# Nanobody variants against a VRR-NUC domain protein

The target is a VRR-NUC domain protein from Lactobacillales.

Target sequence: MLPEKKVENEIKKYLDHIGAYHIKIHGSAFMPAGTPDILACVKGVFVGIEVKKPKGGRVSDLQKLKIKQIEQAGGIGIVANDVLVVQERFEREHLV

Starting nanobody, numbered sequentially along the chain: QVQLVESGGGLVQAGGSLRLSCAASGSGFTVLPMGWYRQAPGKQRELVAAIFSETNIKYGDFVKGRFTISRGNAKNTVYLQMNSLSVEDTAVYYCAALVVLSTRDVYDYWGQGTQVTVSS

Predicted starting complex, target first:
Amino acid sequence: MLPEKKVENEIKKYLDHIGAYHIKIHGSAFMPAGTPDILACVKGVFVGIEVKKPKGGRVSDLQKLKIKQIEQAGGIGIVANDVLVVQERFEREHLV
Amino acid sequence: QVQLVESGGGLVQAGGSLRLSCAASGSGFTVLPMGWYRQAPGKQRELVAAIFSETNIKYGDFVKGRFTISRGNAKNTVYLQMNSLSVEDTAVYYCAALVVLSTRDVYDYWGQGTQVTVSS
């Protein structure tokens, strides 16, 4: 199993645990470049999660832009190399 | 499982018209945007047309108003009306769709392609 896939699976498991609806975007000719890997609704809040391997992951300029656009619209954009990054952000936002 | 089936390709003289059809079949899925791509030998695949909604349609620059994409009432079918065809339009035309599976995974699905050959 690829390291990034392991991180992704842990995030999906956590999202299931807290009752969030989520979908996984596998690269697409129809989706804007930089669309986050996981899109979720957490207590009514739109959440975009870009999954990275635990070490050495890079965030493209397009990914940064999409995260910024999500944040500007009142959602939450996360780059996560560990499920703890997601958990800590949701705790800080009082979603859990 | 999702299958995309194209039809309507063939041989046509320059200046002529063809209408391509594509239907998504199967169960346990939701179809989102649909569209058409093409690939000529030795060239990269390029967008011909994509329909995101009745009011959100994108065409490749080379189309220049000659082609029209539309969606069937059931929304699992897409059509491409191609007019004023030229030899440069000769290619394999692929139907594509963005599909949400019951596992909540979102993938592109592609048809096998249909050949369009424009003779001078």

All structures and binding outcomes here are computed predictions, not measurements.

## 1. Positions 33 and 107

The first mutant changes binder P to A at position 33 in CDR1 and Y to Q at position 107 in CDR3. P33 rests on target F30, and Y107 on target H26. Where these substitutions are made, predicted affinity climbs, and the mutant becomes the incumbent, the best design so far.

Both new residues keep those partners, and binder D108 gains contact with target F30. Smaller side chains may let the binder settle closer, though neither can be credited alone.

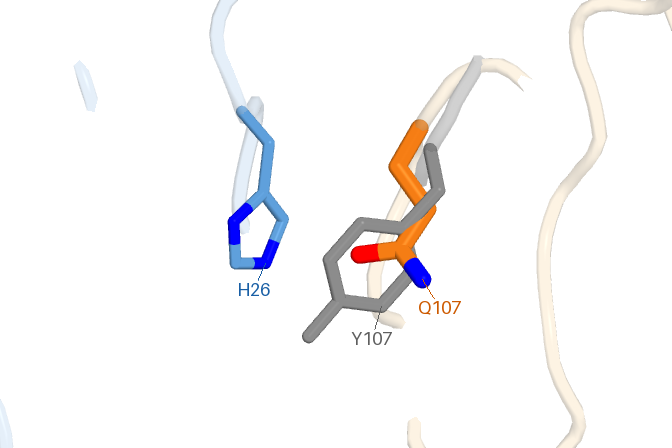
Y to Q at position 107 beside target H26, with the old side chain gray, the new one orange and the target blue. In every panel, a dashed line is a polar contact in that particular model; the text counts only contacts that most of the models share.

## 2. Positions 52 and 102

Binder F becomes Y at position 52 in CDR2, and S becomes E at position 102. F52 lies against target F30, while S102 has no stable contact. Introducing the pair increases predicted affinity, and both substitutions carry forward.

Y52 keeps the ring contact and adds a hydrogen bond to the target F30 backbone. That bond is the likelier cause, since E102 also lacks a steady partner.

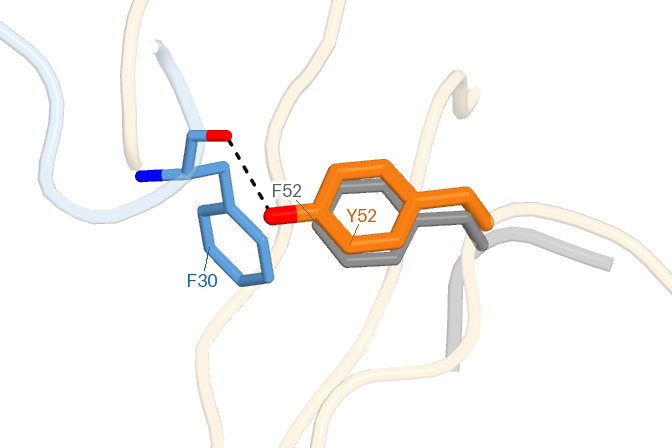
F to Y at position 52, with target F30.

## 3. Positions 104 and 107

The substitutions are R to G at position 104 and Q to P at position 107. Binder R104 forms a salt bridge with target D16, lies against Y21 and I23, and pairs backbones with K24. Binder Q107 contacts target H26. The predicted outcome is a large loss of binding, and the incumbent stays.

No reliable bound arrangement emerges. Glycine removes the charged side chain and proline constrains the backbone, so either could disrupt CDR3 pairing with the target strand.

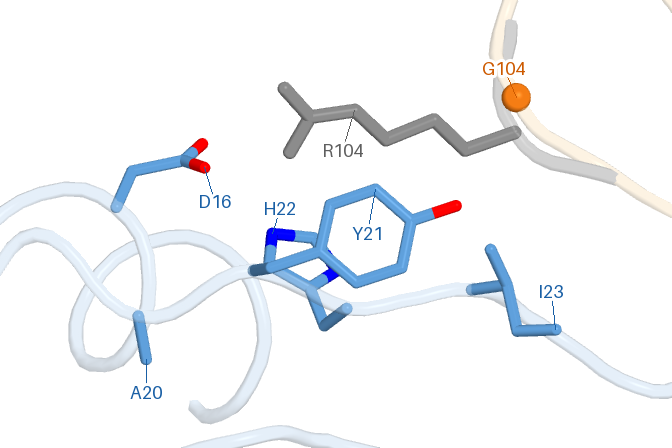
R to G at position 104, with target D16, Y21 and I23.

## 4. Positions 98 and 106

This mutant changes L to V at position 98 and V to L at position 106. Binder L98 contacts target F30 and M31. Binder V106 sits against target I23 and I25 and makes backbone hydrogen bonds with K24 and H26. Modeled engagement is reduced relative to the incumbent.

V98 no longer reaches target M31, and L106 keeps its backbone bonds but loses target I23. Shape appears to matter even when hydrophobic character is conserved.

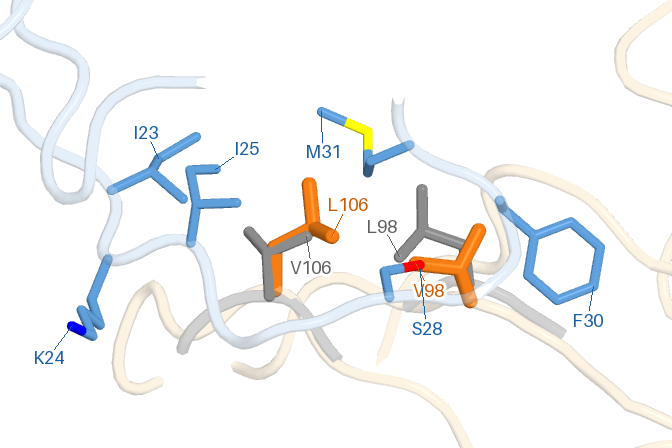
L to V at position 98 and V to L at position 106, with target I23, I25, F30 and M31.

## 5. Positions 97 and 106

Binder A becomes W at position 97, and V becomes D at position 106. A97 only grazes target F30, whereas V106 covers target I23 and I25. For predicted binding, the pair is very harmful.

The binder cannot be placed with confidence. A charge against two isoleucines is probably costly, although the bulky tryptophan may contribute.

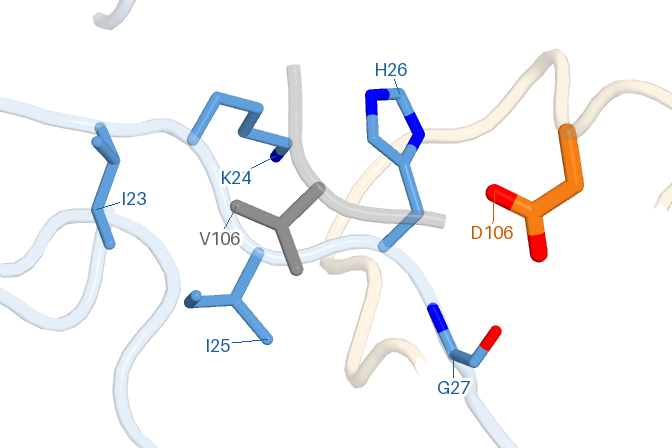
V to D at position 106, laid onto the incumbent's pose, with target I23 through G27.

## 6. Positions 52 and 107

The substitutions are Y to N at position 52 and Q to H at position 107. Binder Y52 contacts and hydrogen-bonds to target F30, and binder Q107 touches target H26. With these changes, predicted affinity falls sharply.

H107 retains its partner, and binder D105 gains target K24, but N52 disengages and binder A50 loses target F30. Removing the aromatic ring probably opens the pocket around F30.

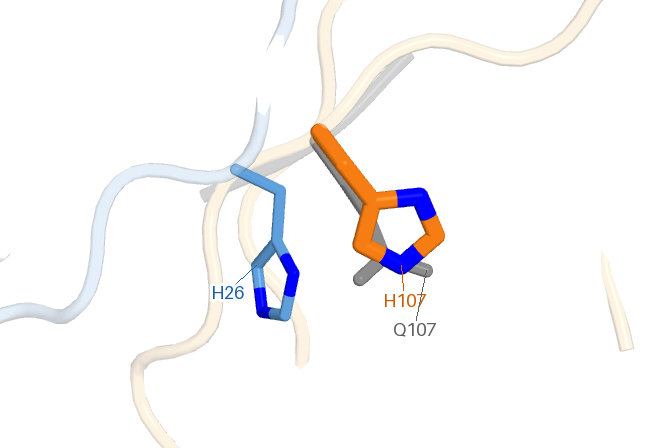
Q to H at position 107, with target H26.

## 7. Positions 50 and 97

This mutant changes A to Y at position 50 and A to M at position 97. Binder A50 sits against target F30, which binder A97 only brushes. Introducing them decreases predicted affinity.

Y50 contacts target F30 and M97 remains marginal, but binder Y52 loses its packing there. The larger residue at position 50 may crowd out its neighbor.

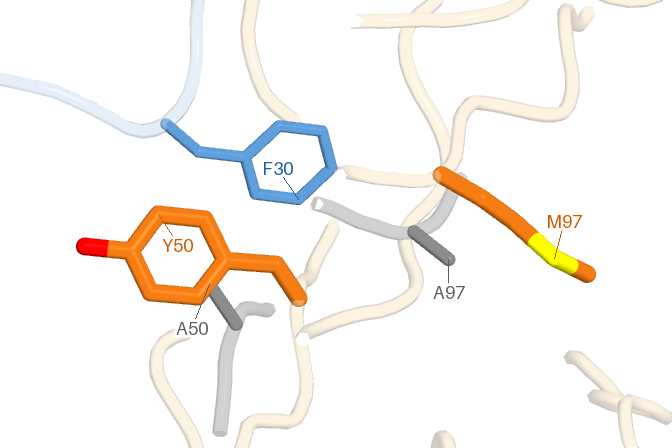
A to Y at position 50 and A to M at position 97, with target F30.

## 8. Positions 100 and 108

Binder V becomes M at position 100, and D becomes F at position 108. V100 skims target I23. D108 touches target S28 and F30 and hydrogen-bonds to S28 and the A29 backbone. The computed result is a large loss of engagement.

The model yields no dependable complex. Phenylalanine cannot replace the aspartate's hydrogen bonds, a plausible cause, though the methionine is not tested separately.

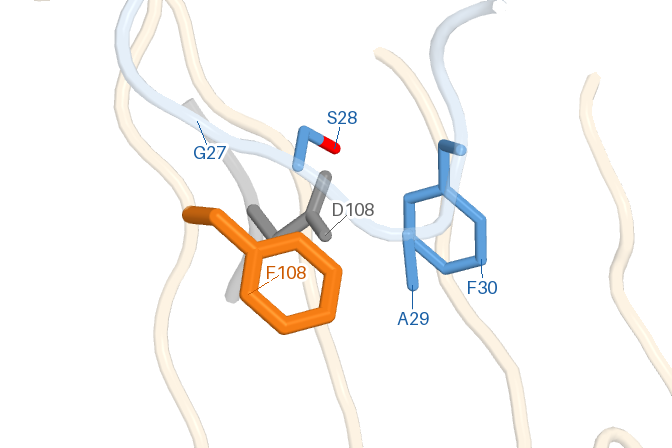
D to F at position 108, with target G27 through F30.

## 9. Positions 52 and 97

The substitutions are Y to M at position 52 and A to W at position 97. Binder Y52 holds target F30 through its ring and hydroxyl, while binder A97 scarcely reaches it. For predicted binding, the combination is harmful.

M52 makes no lasting contact, W97 stays peripheral, and binder L98 loses target M31. Losing the tyrosine probably matters. Because a complex is still modeled with W97, the aspartate looks the likelier problem in mutant 5.

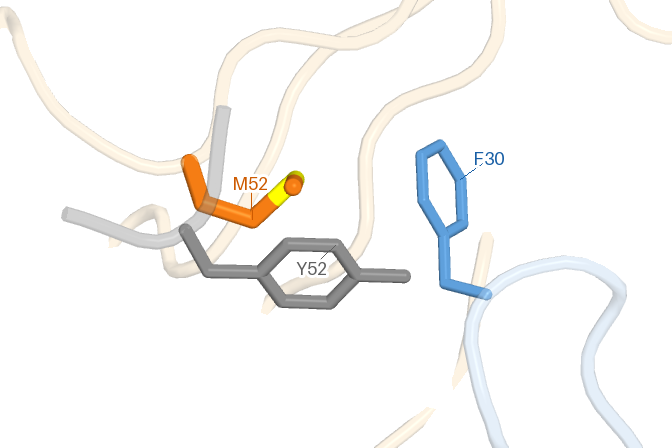
Y to M at position 52, with target F30.

## 10. Positions 104 and 106

This mutant changes R to N at position 104 and V to I at position 106. Binder R104 engages target D16, Y21, I23 and K24, and binder V106 spans target I23 through H26. Where both are replaced, predicted affinity drops steeply.

Backbone pairing survives, but N104 loses target D16 and Y21, and I106 loses target I23. New bonds, including N104 to the target H22 backbone and a salt bridge from binder D105 to target K12, apparently cannot compensate.

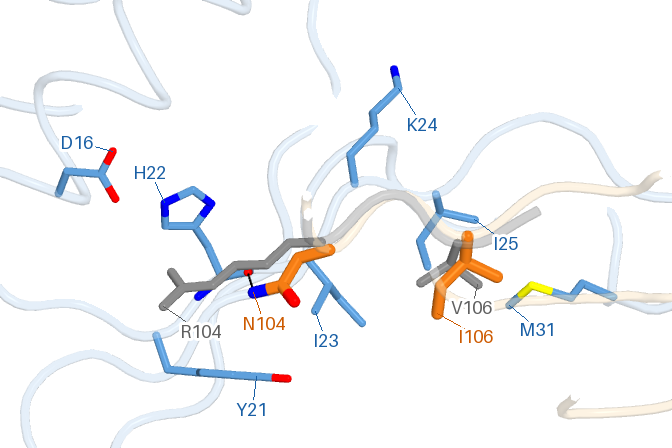
R to N at position 104 and V to I at position 106, with target D16, Y21, I23 and I25.

## 11. Positions 52 and 108

Binder Y becomes K at position 52, and D becomes K at position 108. Y52 hydrogen-bonds to target F30, and D108 to target S28 and A29. Introducing the lysines greatly decreases expected affinity.

No trustworthy placement results. Lysine offers neither an aromatic face nor a side-chain hydrogen-bond acceptor, so it probably suits neither site.

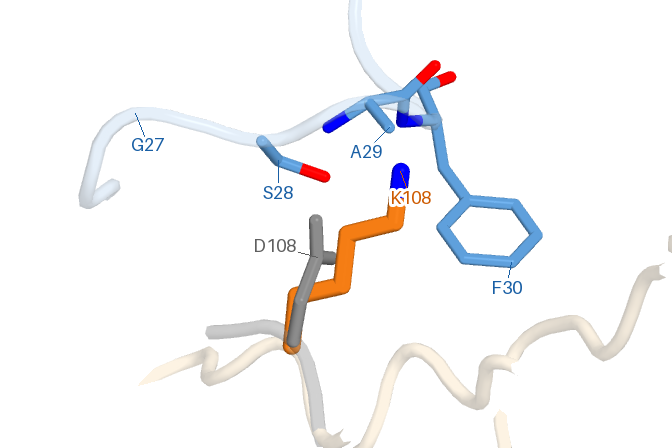
D to K at position 108, laid onto the incumbent's pose, with target G27 through F30.

## 12. Positions 52 and 106

The substitutions are Y to F at position 52 and V to I at position 106. Binder Y52 bonds to target F30, and binder V106 rests on target I23 and I25. The predicted outcome is a large loss of binding.

F52 keeps its packing without the hydrogen bond, and I106 again misses target I23. Both losses may contribute, and new contacts from binder D105 to target K12 and K24 do not offset them.

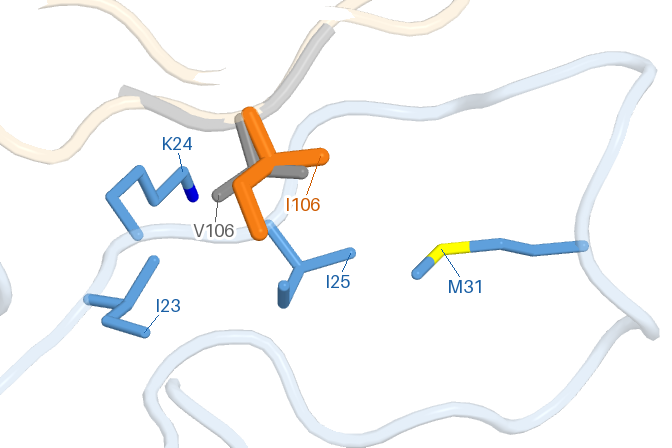
V to I at position 106, with target I23, K24, I25 and M31.

## 13. Positions 33 and 35

This mutant changes A to M at position 33 and G to V at position 35. Binder A33 contacts target F30, which binder G35 hardly meets. For modeled binding, the pair is severely harmful.

Both new side chains touch target F30, but binder A50 loses it, and binder Y37 loses its hydrogen bond and packing with target A29. Added bulk probably keeps the target loop from seating fully.

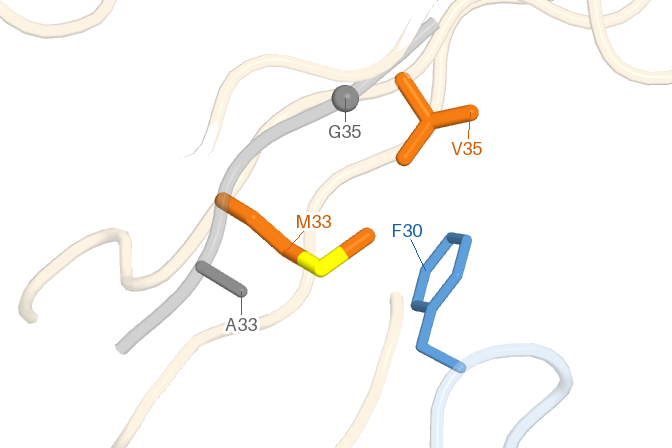
A to M at position 33 and G to V at position 35, with target F30.

## 14. Positions 96 and 100

Binder A becomes G at position 96, and V becomes L at position 100. A96 contacts target F30, and V100 grazes target I23. Predicted engagement improves, and this mutant becomes the incumbent.

G96 nearly releases target F30, while binder W110 now lies against it. L100 only brushes target Y21 and I23. Removing a methyl group may let the two aromatic rings meet, although the leucine could also help.

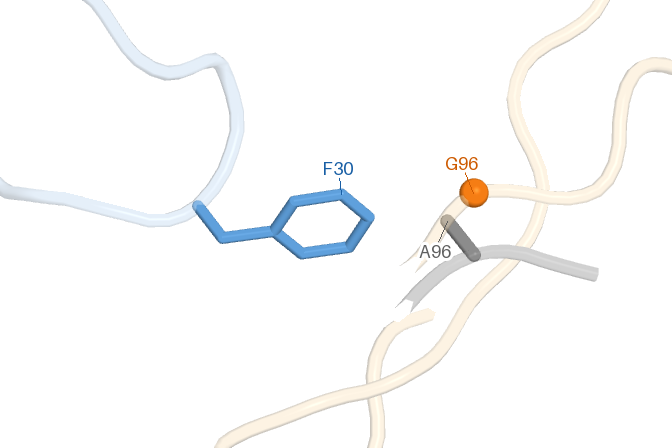
A to G at position 96, with target F30.

## 15. Positions 96 and 106

The substitutions are G to A at position 96 and V to S at position 106. Binder G96 lightly touches target F30, and binder V106 covers target I23 and I25. For predicted binding, the changes are very harmful.

A96 regains target F30 as binder W110 loses it. S106 keeps the backbone pairing and adds a bond to target K24 but leaves both isoleucines, while binder L100 and D105 pick up target I23 and K24, respectively. Earlier incumbents tolerate A96, so serine probably causes most of the loss.

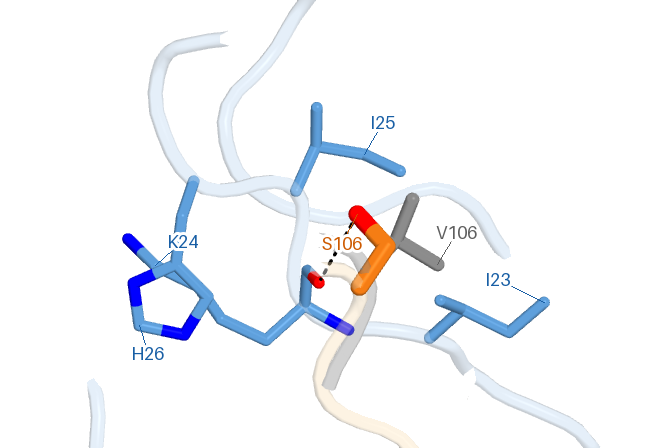
V to S at position 106, with target I23 through H26.

## 16. Positions 97 and 104

This mutant changes A to F at position 97 and R to T at position 104. Binder A97 skims target F30, and binder R104 engages target D16, Y21, I23 and K24. Where these substitutions are made, predicted affinity falls far below the incumbent's.

F97 remains marginal. T104 keeps target I23 and K24 and bonds to the H22 backbone, but loses D16 and Y21. As in mutant 10, arginine's reach and charge appear important.

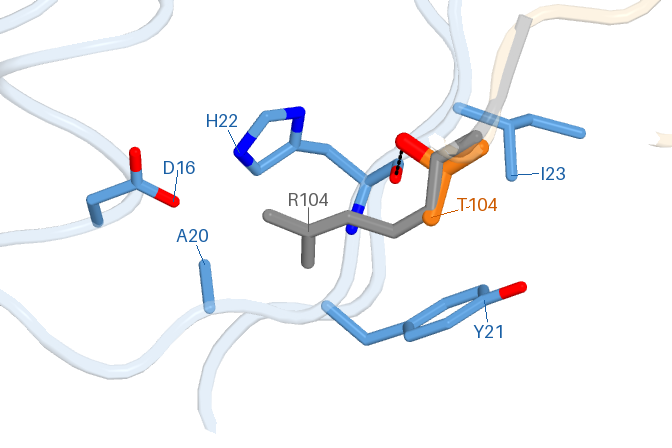
R to T at position 104, with target D16, Y21, H22 and I23.

## Overall design and target preferences

Mutant 14 is the best design, with predicted binding far better than the start and a confidently modeled interface. It carries A33, Y52, G96, L100, E102 and Q107.

Final sequence: QVQLVESGGGLVQAGGSLRLSCAASGSGFTVLAMGWYRQAPGKQRELVAAIYSETNIKYGDFVKGRFTISRGNAKNTVYLQMNSLSVEDTAVYYCGALVLLETRDVQDYWGQGTQVTVSS

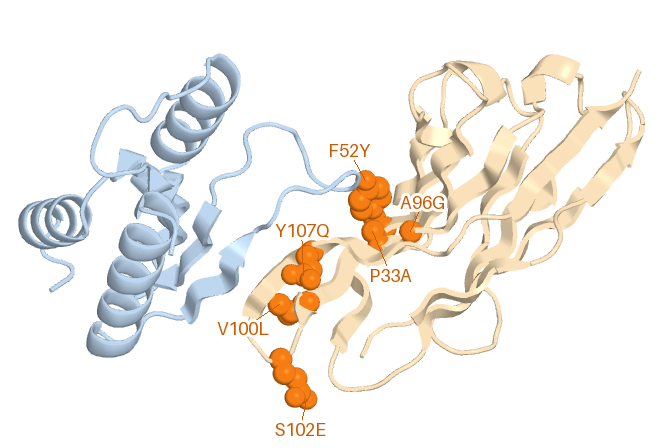
The final complex, with the target pale blue, the binder pale orange and side chains that differ from the start as orange spheres.

Because substitutions come in pairs, individual preferences are inferred. Along the target strand, the predictions favor CDR3 backbone pairing, with a long, positive R104 reaching target D16 and a compact, hydrophobic V106 spanning target I23 and I25. Polar binder D105 and Q107 meet target H26.

Around target F30, they favor a roomy pocket: small binder residues at 33, 35, 50 and 96, lined by Y37, Y52, L98 and W110. Binder Y37, Y52 and D108 supply hydrogen bonds to this target loop. The predictions argue against filling the pocket, replacing Y52 or D108, shortening R104, or making position 106 larger or polar.